Designing an antibody against a cyanobacterial DUF1822 protein

The target is a DUF1822 domain-containing protein from Cyanophyceae, or possibly one domain of it.

Target sequence: MSAVTLTDRQIWDELAKLLAPINIDRIATQHLEACNYTIRGYWDSNNKFYEEIALIHPICADLIGRSIGTNLTNNHPNSDWIKLKILLKADLSASKKDLVNDEEDDEIGELTLILDTNLKVIDENWSIDLESPFVIAKIQPN

The binder is an antibody Fv, with its heavy and light chains each numbered sequentially.

Starting design: VH: QVQLVQSGGGVVQPGRSLKLSCLASGYTDKLKYMNWVKQRPGRGLEWIGRINFDNGETHYNQDFKDRFTISRDKSKNTLYLQMNSLRPEDTAVYYCARDLKFRFADWGQGTLVTVSS VL: DIQMTQSPSTLSASVGDRVTITCKASENVWNLLSWYQQKPGKAPKLLIYGASKLKTGVPSRFSGSGSGTDFTLTISSLQPDDFATYYCGQFSSLPFTFGQGTKVEVK

Folding the sequences together gives this model.
């Protein structure tokens, strides 16, 4: 009986092929535009609540992780999901000629998108760098 | 929070050299870029240059690169400014400053250098 | 090099006044502009970064606005501790450059 391994990257390569048609910049931009570059209701890691987080655009997006999963306990045909972990950065390309900065300085935060098997976005999660100059946080409503 | 303590100033004659020091203490895990800033009496602030504490990479204002050298000793958390061929217009207070995400968040107390005959 | 032009150079004001200082960049610096306060014999102190973000511990009477090339520092009601010289600085490109300063002094 031979051992099953995932080290030959067959499943990981097939996942990458499945997701290759997804333009990460476009899906991230569409999501950001849909929320008007604004997160309503955000809890930071210290359990402090922010009524509104505004993100300064333009923003570029890098895919930094992907995963798939399934819910084994409900047997529903739509229990499978795809997760995309997206790093958001300020798009400073217009002035890149003279910029010499640490790449981490551009980071705004992370956007995690949950997709169904039709590649429709069904959920989101944000992790935002509140120290970033590209993030404007408001604790209380107007 | 990073504390920056400066030393090494004084009165020197034109044409001489001087080496300034800036000791960092406190939360020093992320001392990536450290900077030197010049302020002549009654004048504004002028950026001299910076060094990356991790890899030693330097960037200089063109006005200073021929006579001034920035270095660091990573084991001592110390930033240095070597100033050569000093002129009377180099008379100024010199500050070290820590670069944090597009701002100078921490500053040393300043070191006075006086160049006179 | 990006030139930073502050105005006015000197400003006379009284406690309680609203004070406005402007800073103009010769080219786009995005929002990568900081404001510093300096008192005689002391190092500059960061007040505002990212054009409008208040550093922790800075009083809320200080505010910043602007983007691109035109920026403003406002002190909504001047206090005795606010008489000082103020500098803007751009962090968009090397060399980093500063305005010439604005001295806020007692009327």

The site on the target is mostly loop. It takes in I56 to P58, a stretch from D91 into a helix at E104 to D106, and a stretch from D129 into a strand at V135 and I136. All structures and binding outcomes here come from computation, not from measurement. Each round makes replacements in the current lead, initially the starting design, and is compared with it.

Round 1 combines heavy R50Q with light L32R and Y49A. Heavy R50 grazes target V100 and N101, light L32 rests on target P133 and F134, and light Y49 lies against target P133 while hydrogen-bonding to E131. Predicted affinity is far lower, and no reliable pose emerges. Charge on a nonpolar patch and the loss of an aromatic ring are both plausible causes.

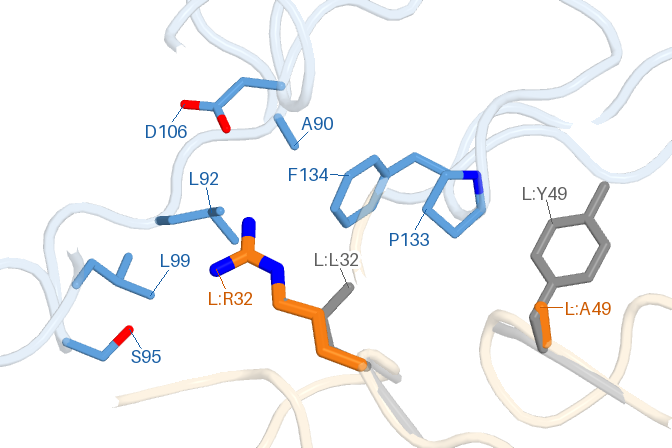
Light L32R and Y49A, overlaid on the earlier pose near target P133 and F134, with old side chains gray, new ones orange and target residues blue. Each close-up shows one of several predicted models, with close polar atoms joined by dashes; the description keeps to bonds found in a majority of the models.

Round 2 makes heavy R50F and H59W and light S52W. Heavy R50 and H59 both meet target V100, while light S52 brushes target I136. The result is much lower predicted affinity and an uncertain placement. The new aromatic rings may be too bulky.

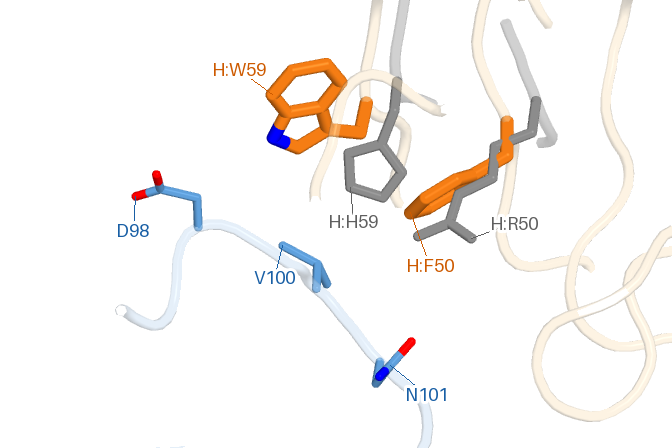
Heavy R50F and H59W near target D98, V100 and N101.

Round 3 joins light N31D, Y49A and L94P. N31 hydrogen-bonds to the backbone of target P133, Y49 meets target E131 and P133, and L94 covers target V100. Predicted affinity is far lower, with no dependable pose. Several contacts change together, so no single replacement can be blamed.

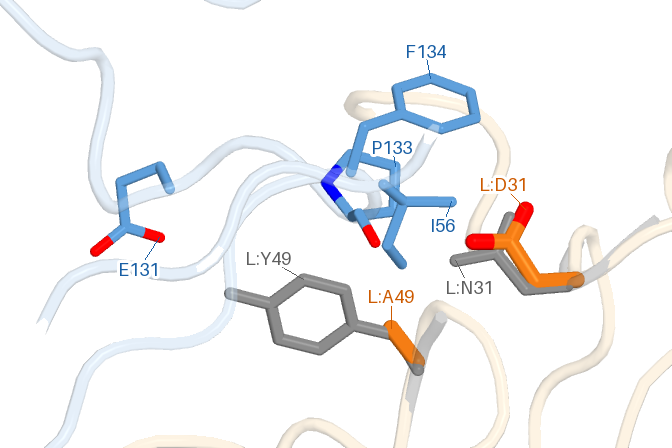
Light Y49A and N31D, overlaid on the earlier pose near target E131, P133 and F134.

In round 4, heavy R50K accompanies light L32Y and S92L. Heavy R50 skims target V100 and N101, light L32 sits on target P133 and F134, and light S92 just reaches target S95 and L99. Predicted affinity is much lower, and the model finds no clear pose. Tyrosine may crowd the space leucine fills.

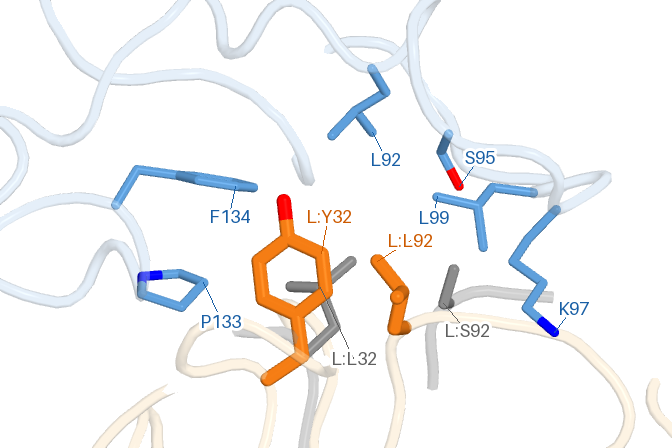
Light L32Y and S92L near target S95, L99, P133 and F134.

Round 5 makes light N31D alone, at the hydrogen bond to the target P133 backbone. The variant has far lower predicted affinity and cannot be placed reliably. Aspartate cannot donate that bond, and it probably brings an unwelcome charge to an acidic target.

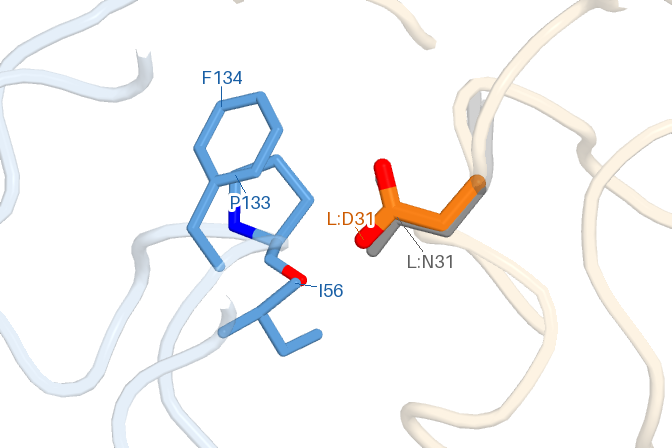
Light N31D, overlaid on the earlier pose near target I56, P133 and F134.

Round 6 makes light W30R, replacing a tryptophan that rests on target A94 and hydrogen-bonds to S95. Predicted affinity is higher, and this becomes the current lead. The arginine hydrogen-bonds to the backbone of target D91, and heavy F102 gains contact with target L99. A long, positive hydrogen-bond donor likely suits this acidic surface.

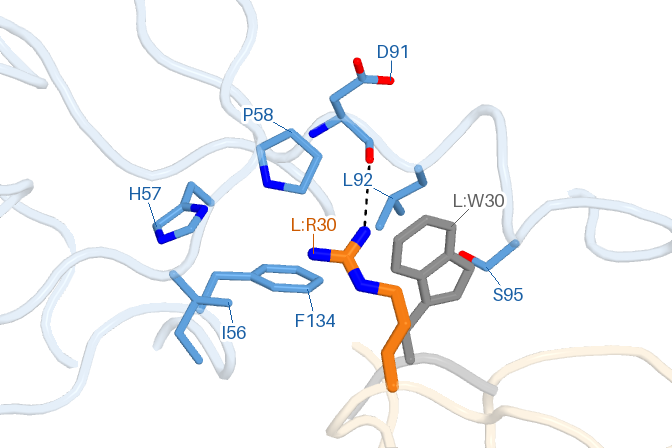
Light W30R near target D91, L92 and S95.

Round 7 tries light N31W, again at the bond to the target P133 backbone. Predicted affinity comes out far lower, with no trustworthy pose. Tryptophan is probably too large for this position.

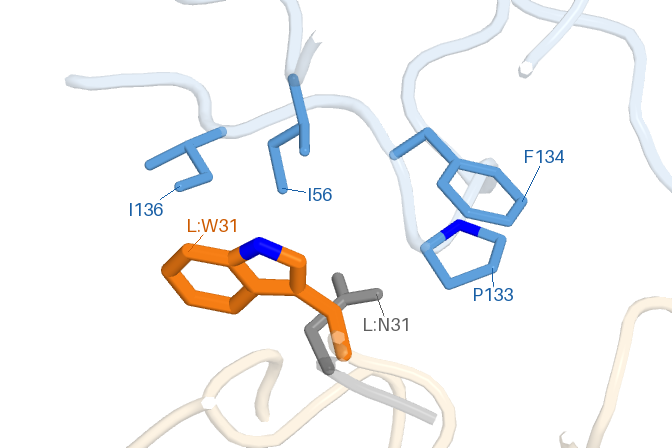
Light N31W near target I56, P133 and F134.

Round 8 rebuilds the heavy CDR3 loop with D99N, L100Y and F102R. D99 and L100 have no consistent target contact, while F102 lies against target L99, D105 and F134. Predicted affinity is higher, so all three replacements are carried forward. Heavy N99 grazes target D105, heavy Y100 lies against and hydrogen-bonds to target E131, and heavy R102 forms a salt bridge with target D106 while resting on P133. Heavy R103 loses its salt bridge to target E131, but the loop's more positive charge may compensate.

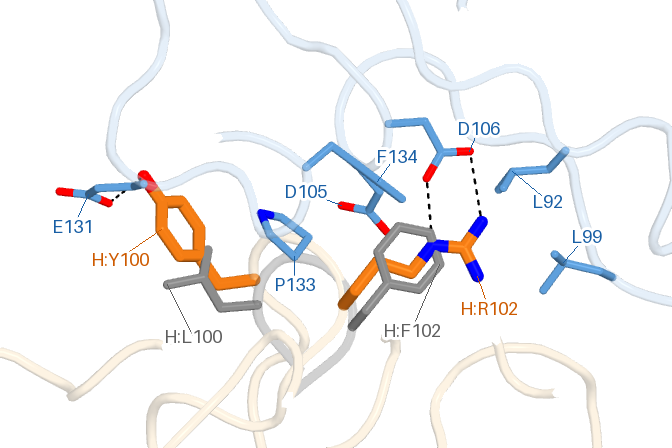
Heavy F102R and L100Y near target D106, E131 and P133.

Round 9 makes light Y49R, S92P and L94V, where the old residues touch target P133, L99 (faintly) and V100, respectively. Predicted affinity is far lower. Light R49 forms a salt bridge with target E131, while light P92 and V94 meet target L99 and V100. Heavy Y100 loses its hold on target E131, so the new arginine may be displacing a useful partner.

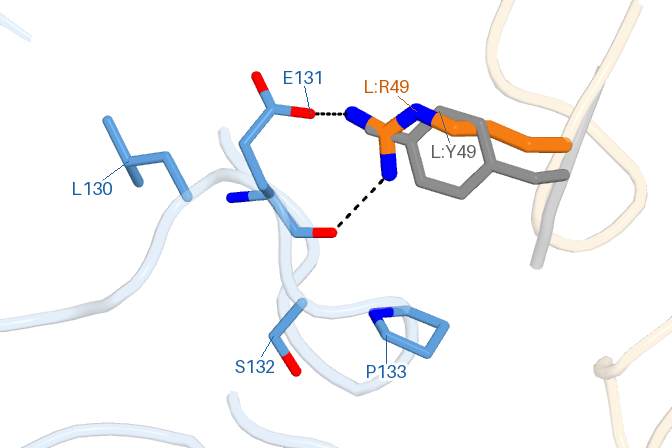
Light Y49R near target E131, S132 and P133.

Round 10 combines heavy R50T, Y100R and R102K. R50 brushes target V100, Y100 holds target E131, and R102 meets target D106 and P133. These replacements give much lower predicted affinity. Heavy T50 has no lasting contact, K102 keeps the arginine's partners, and R100 forms a salt bridge with target E131. Heavy Y100's ring and K101 no longer rest against that glutamate, which suggests that charge pairing may not substitute for close fit.

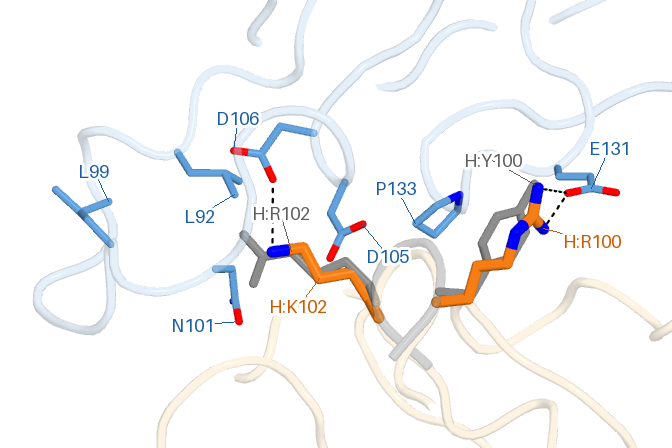
Heavy R102K and Y100R near target D106, E131 and P133.

Round 11 brings together light N31S, L32F and S92N. N31 bonds to the target P133 backbone, L32 covers target P133 and F134, and S92 skims target L99. Predicted affinity is far lower and the pose is unresolved. Every variant that alters light L32 fares this way, hinting at a snug fit, although none alters it alone.

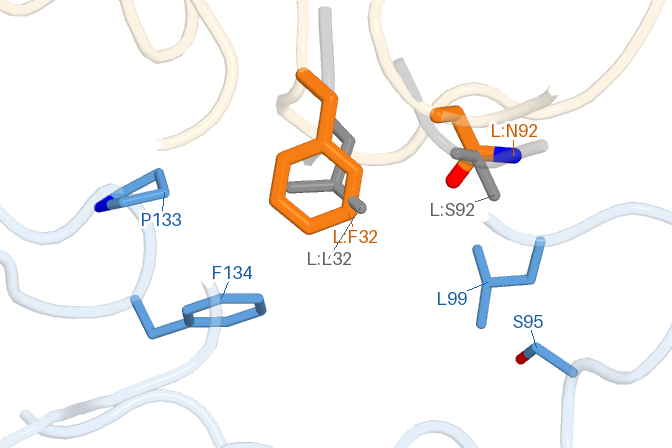
Light L32F and S92N near target L99, P133 and F134.

Round 12 makes heavy N99T and Y100K with light R30E. Heavy N99 grazes target D105, heavy Y100 holds target E131, and light R30 bonds to the target D91 backbone and rests on target L92. Here predicted affinity is lower. Heavy T99 still grazes target D105, and heavy K100 forms a salt bridge with target E131. Light E30 stays on target L92 but trades the D91 bond for one to S95. The charge reversal and the missing tyrosine ring may both contribute.

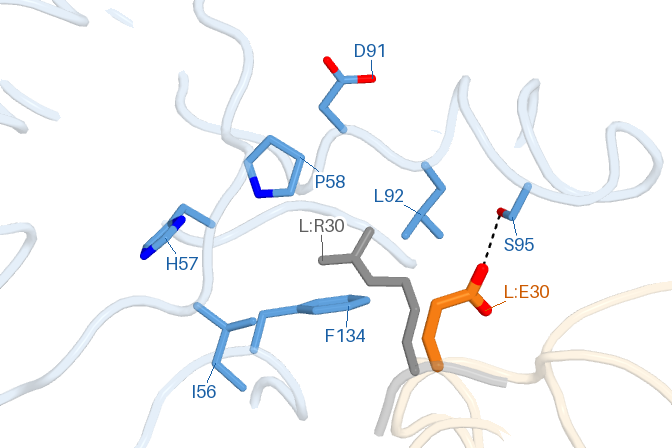
Light R30E near target D91, L92 and S95.

Round 13 makes heavy R50H, R102K and R103K. R50 just reaches target V100, R102 meets target D106 and P133, and R103 hydrogen-bonds to the target E131 backbone. Predicted affinity is much lower. Heavy H50 makes no steady contact, and K102 keeps its salt bridge. Heavy K103 only brushes target E131, and heavy Y100 lets go of it. A disrupted arrangement around that glutamate is again a possible cause.

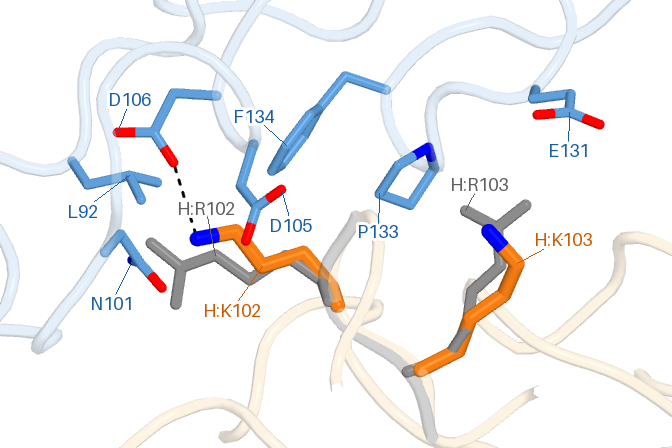
Heavy R102K and R103K near target D106, E131 and P133.

Round 14 tries light N31V in place of the asparagine bonded to the target P133 backbone. Predicted affinity is about the same, and the current lead stays. Valine nestles against target I56 and F134, and this nonpolar contact apparently offsets the lost bond without the charge of aspartate or the bulk of tryptophan.

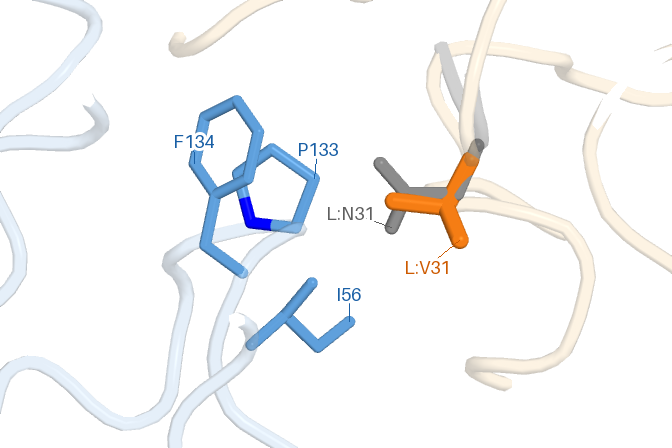
Light N31V near target I56, P133 and F134.

Round 15 makes heavy D29S, at a residue with no consistent target contact. Predicted affinity is essentially unchanged, and the replacement is not kept. The serine also stays clear of the target.

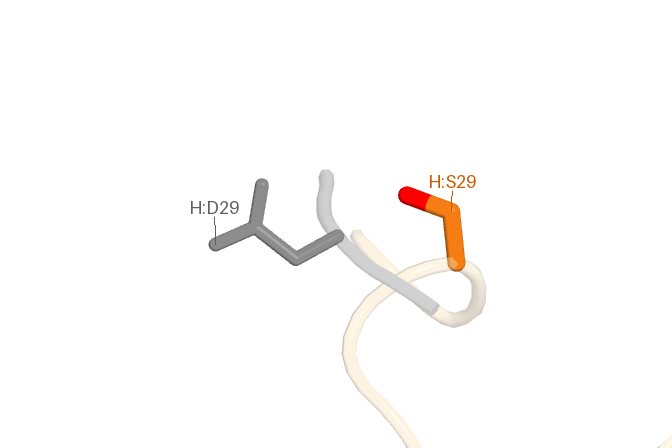
Heavy D29S, with no target residue close enough to draw.

Round 16 makes heavy N55D, at another residue that does not engage the target. Predicted affinity holds about level, so the current lead remains. The aspartate finds no partner, and its charge is probably too remote to matter.

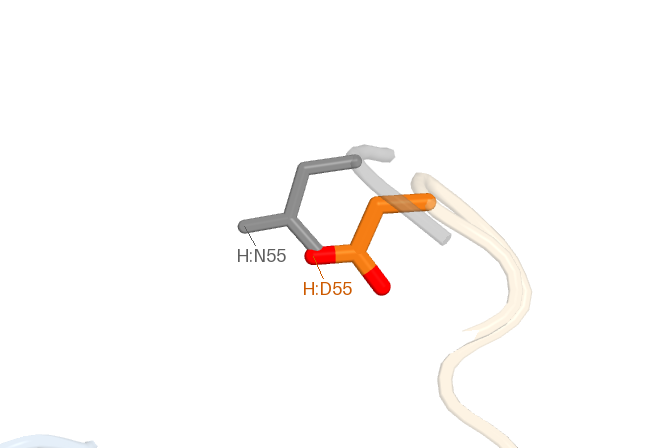
Heavy N55D, with no target residue near enough to show.

Round 17 combines heavy D29S with light N31V and S92L. Heavy D29 has no steady contact, light N31 bonds to the target P133 backbone, and light S92 skims target L99. Predicted affinity is higher, and the variant becomes the current lead. Light V31 meets target I56 and F134, light L92 rests on target S95, and light S93 gains contact with target D98. Heavy S29 remains out of contact. The first two replacements are neutral singly, which points to the leucine or to a joint effect. S92L is never tested alone, however, and in round 4 it belongs to a variant with much lower predicted affinity.

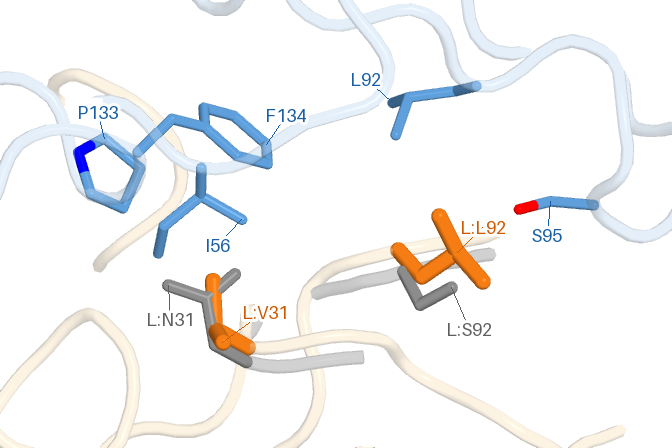
Light N31V and S92L near target I56, S95 and F134.

This design is the best overall, with far higher predicted affinity than the start and a confidently modelled interface. It carries heavy D29S, D99N, L100Y and F102R, and light W30R, N31V and S92L.

Final design: VH: QVQLVQSGGGVVQPGRSLKLSCLASGYTSKLKYMNWVKQRPGRGLEWIGRINFDNGETHYNQDFKDRFTISRDKSKNTLYLQMNSLRPEDTAVYYCARNYKRRFADWGQGTLVTVSS VL: DIQMTQSPSTLSASVGDRVTITCKASENVRVLLSWYQQKPGKAPKLLIYGASKLKTGVPSRFSGSGSGTDFTLTISSLQPDDFATYYCGQFLSLPFTFGQGTKVEVK

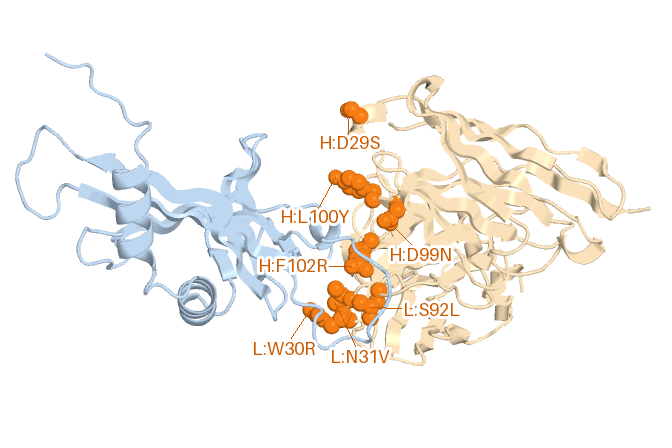
The whole final complex, with the target pale blue, the binder pale orange and side chains that differ from the start as orange spheres.

The predictions favor positive and hydrogen-bonding side chains facing the target's acidic residues. Heavy K32, R50, K101 and R102 pair with target E104, D102, D129 and D106, respectively. Heavy N99 bonds to target D105, and heavy Y100, K101 and R103 gather around target E131. Arginine at light 30 reaches the target D91 backbone, while light K53 bonds to the backbone of target L130, S132 and V135.

For the nonpolar parts of the site, the predictions favor modest aliphatic side chains: light V31 against target I56 and F134, light L32 on target P133 and F134, and light L94 on target V100, with light L92 beside target S95. Asparagine also serves at light 31, but aspartate and tryptophan should be avoided there. Replacing heavy R50, heavy Y100, light L32 or light Y49 consistently goes with lower predicted affinity, though only in combinations, so keeping them is a precaution. An extra salt bridge to target E131 is no guarantee of higher predicted affinity, especially when it costs the close fit already there.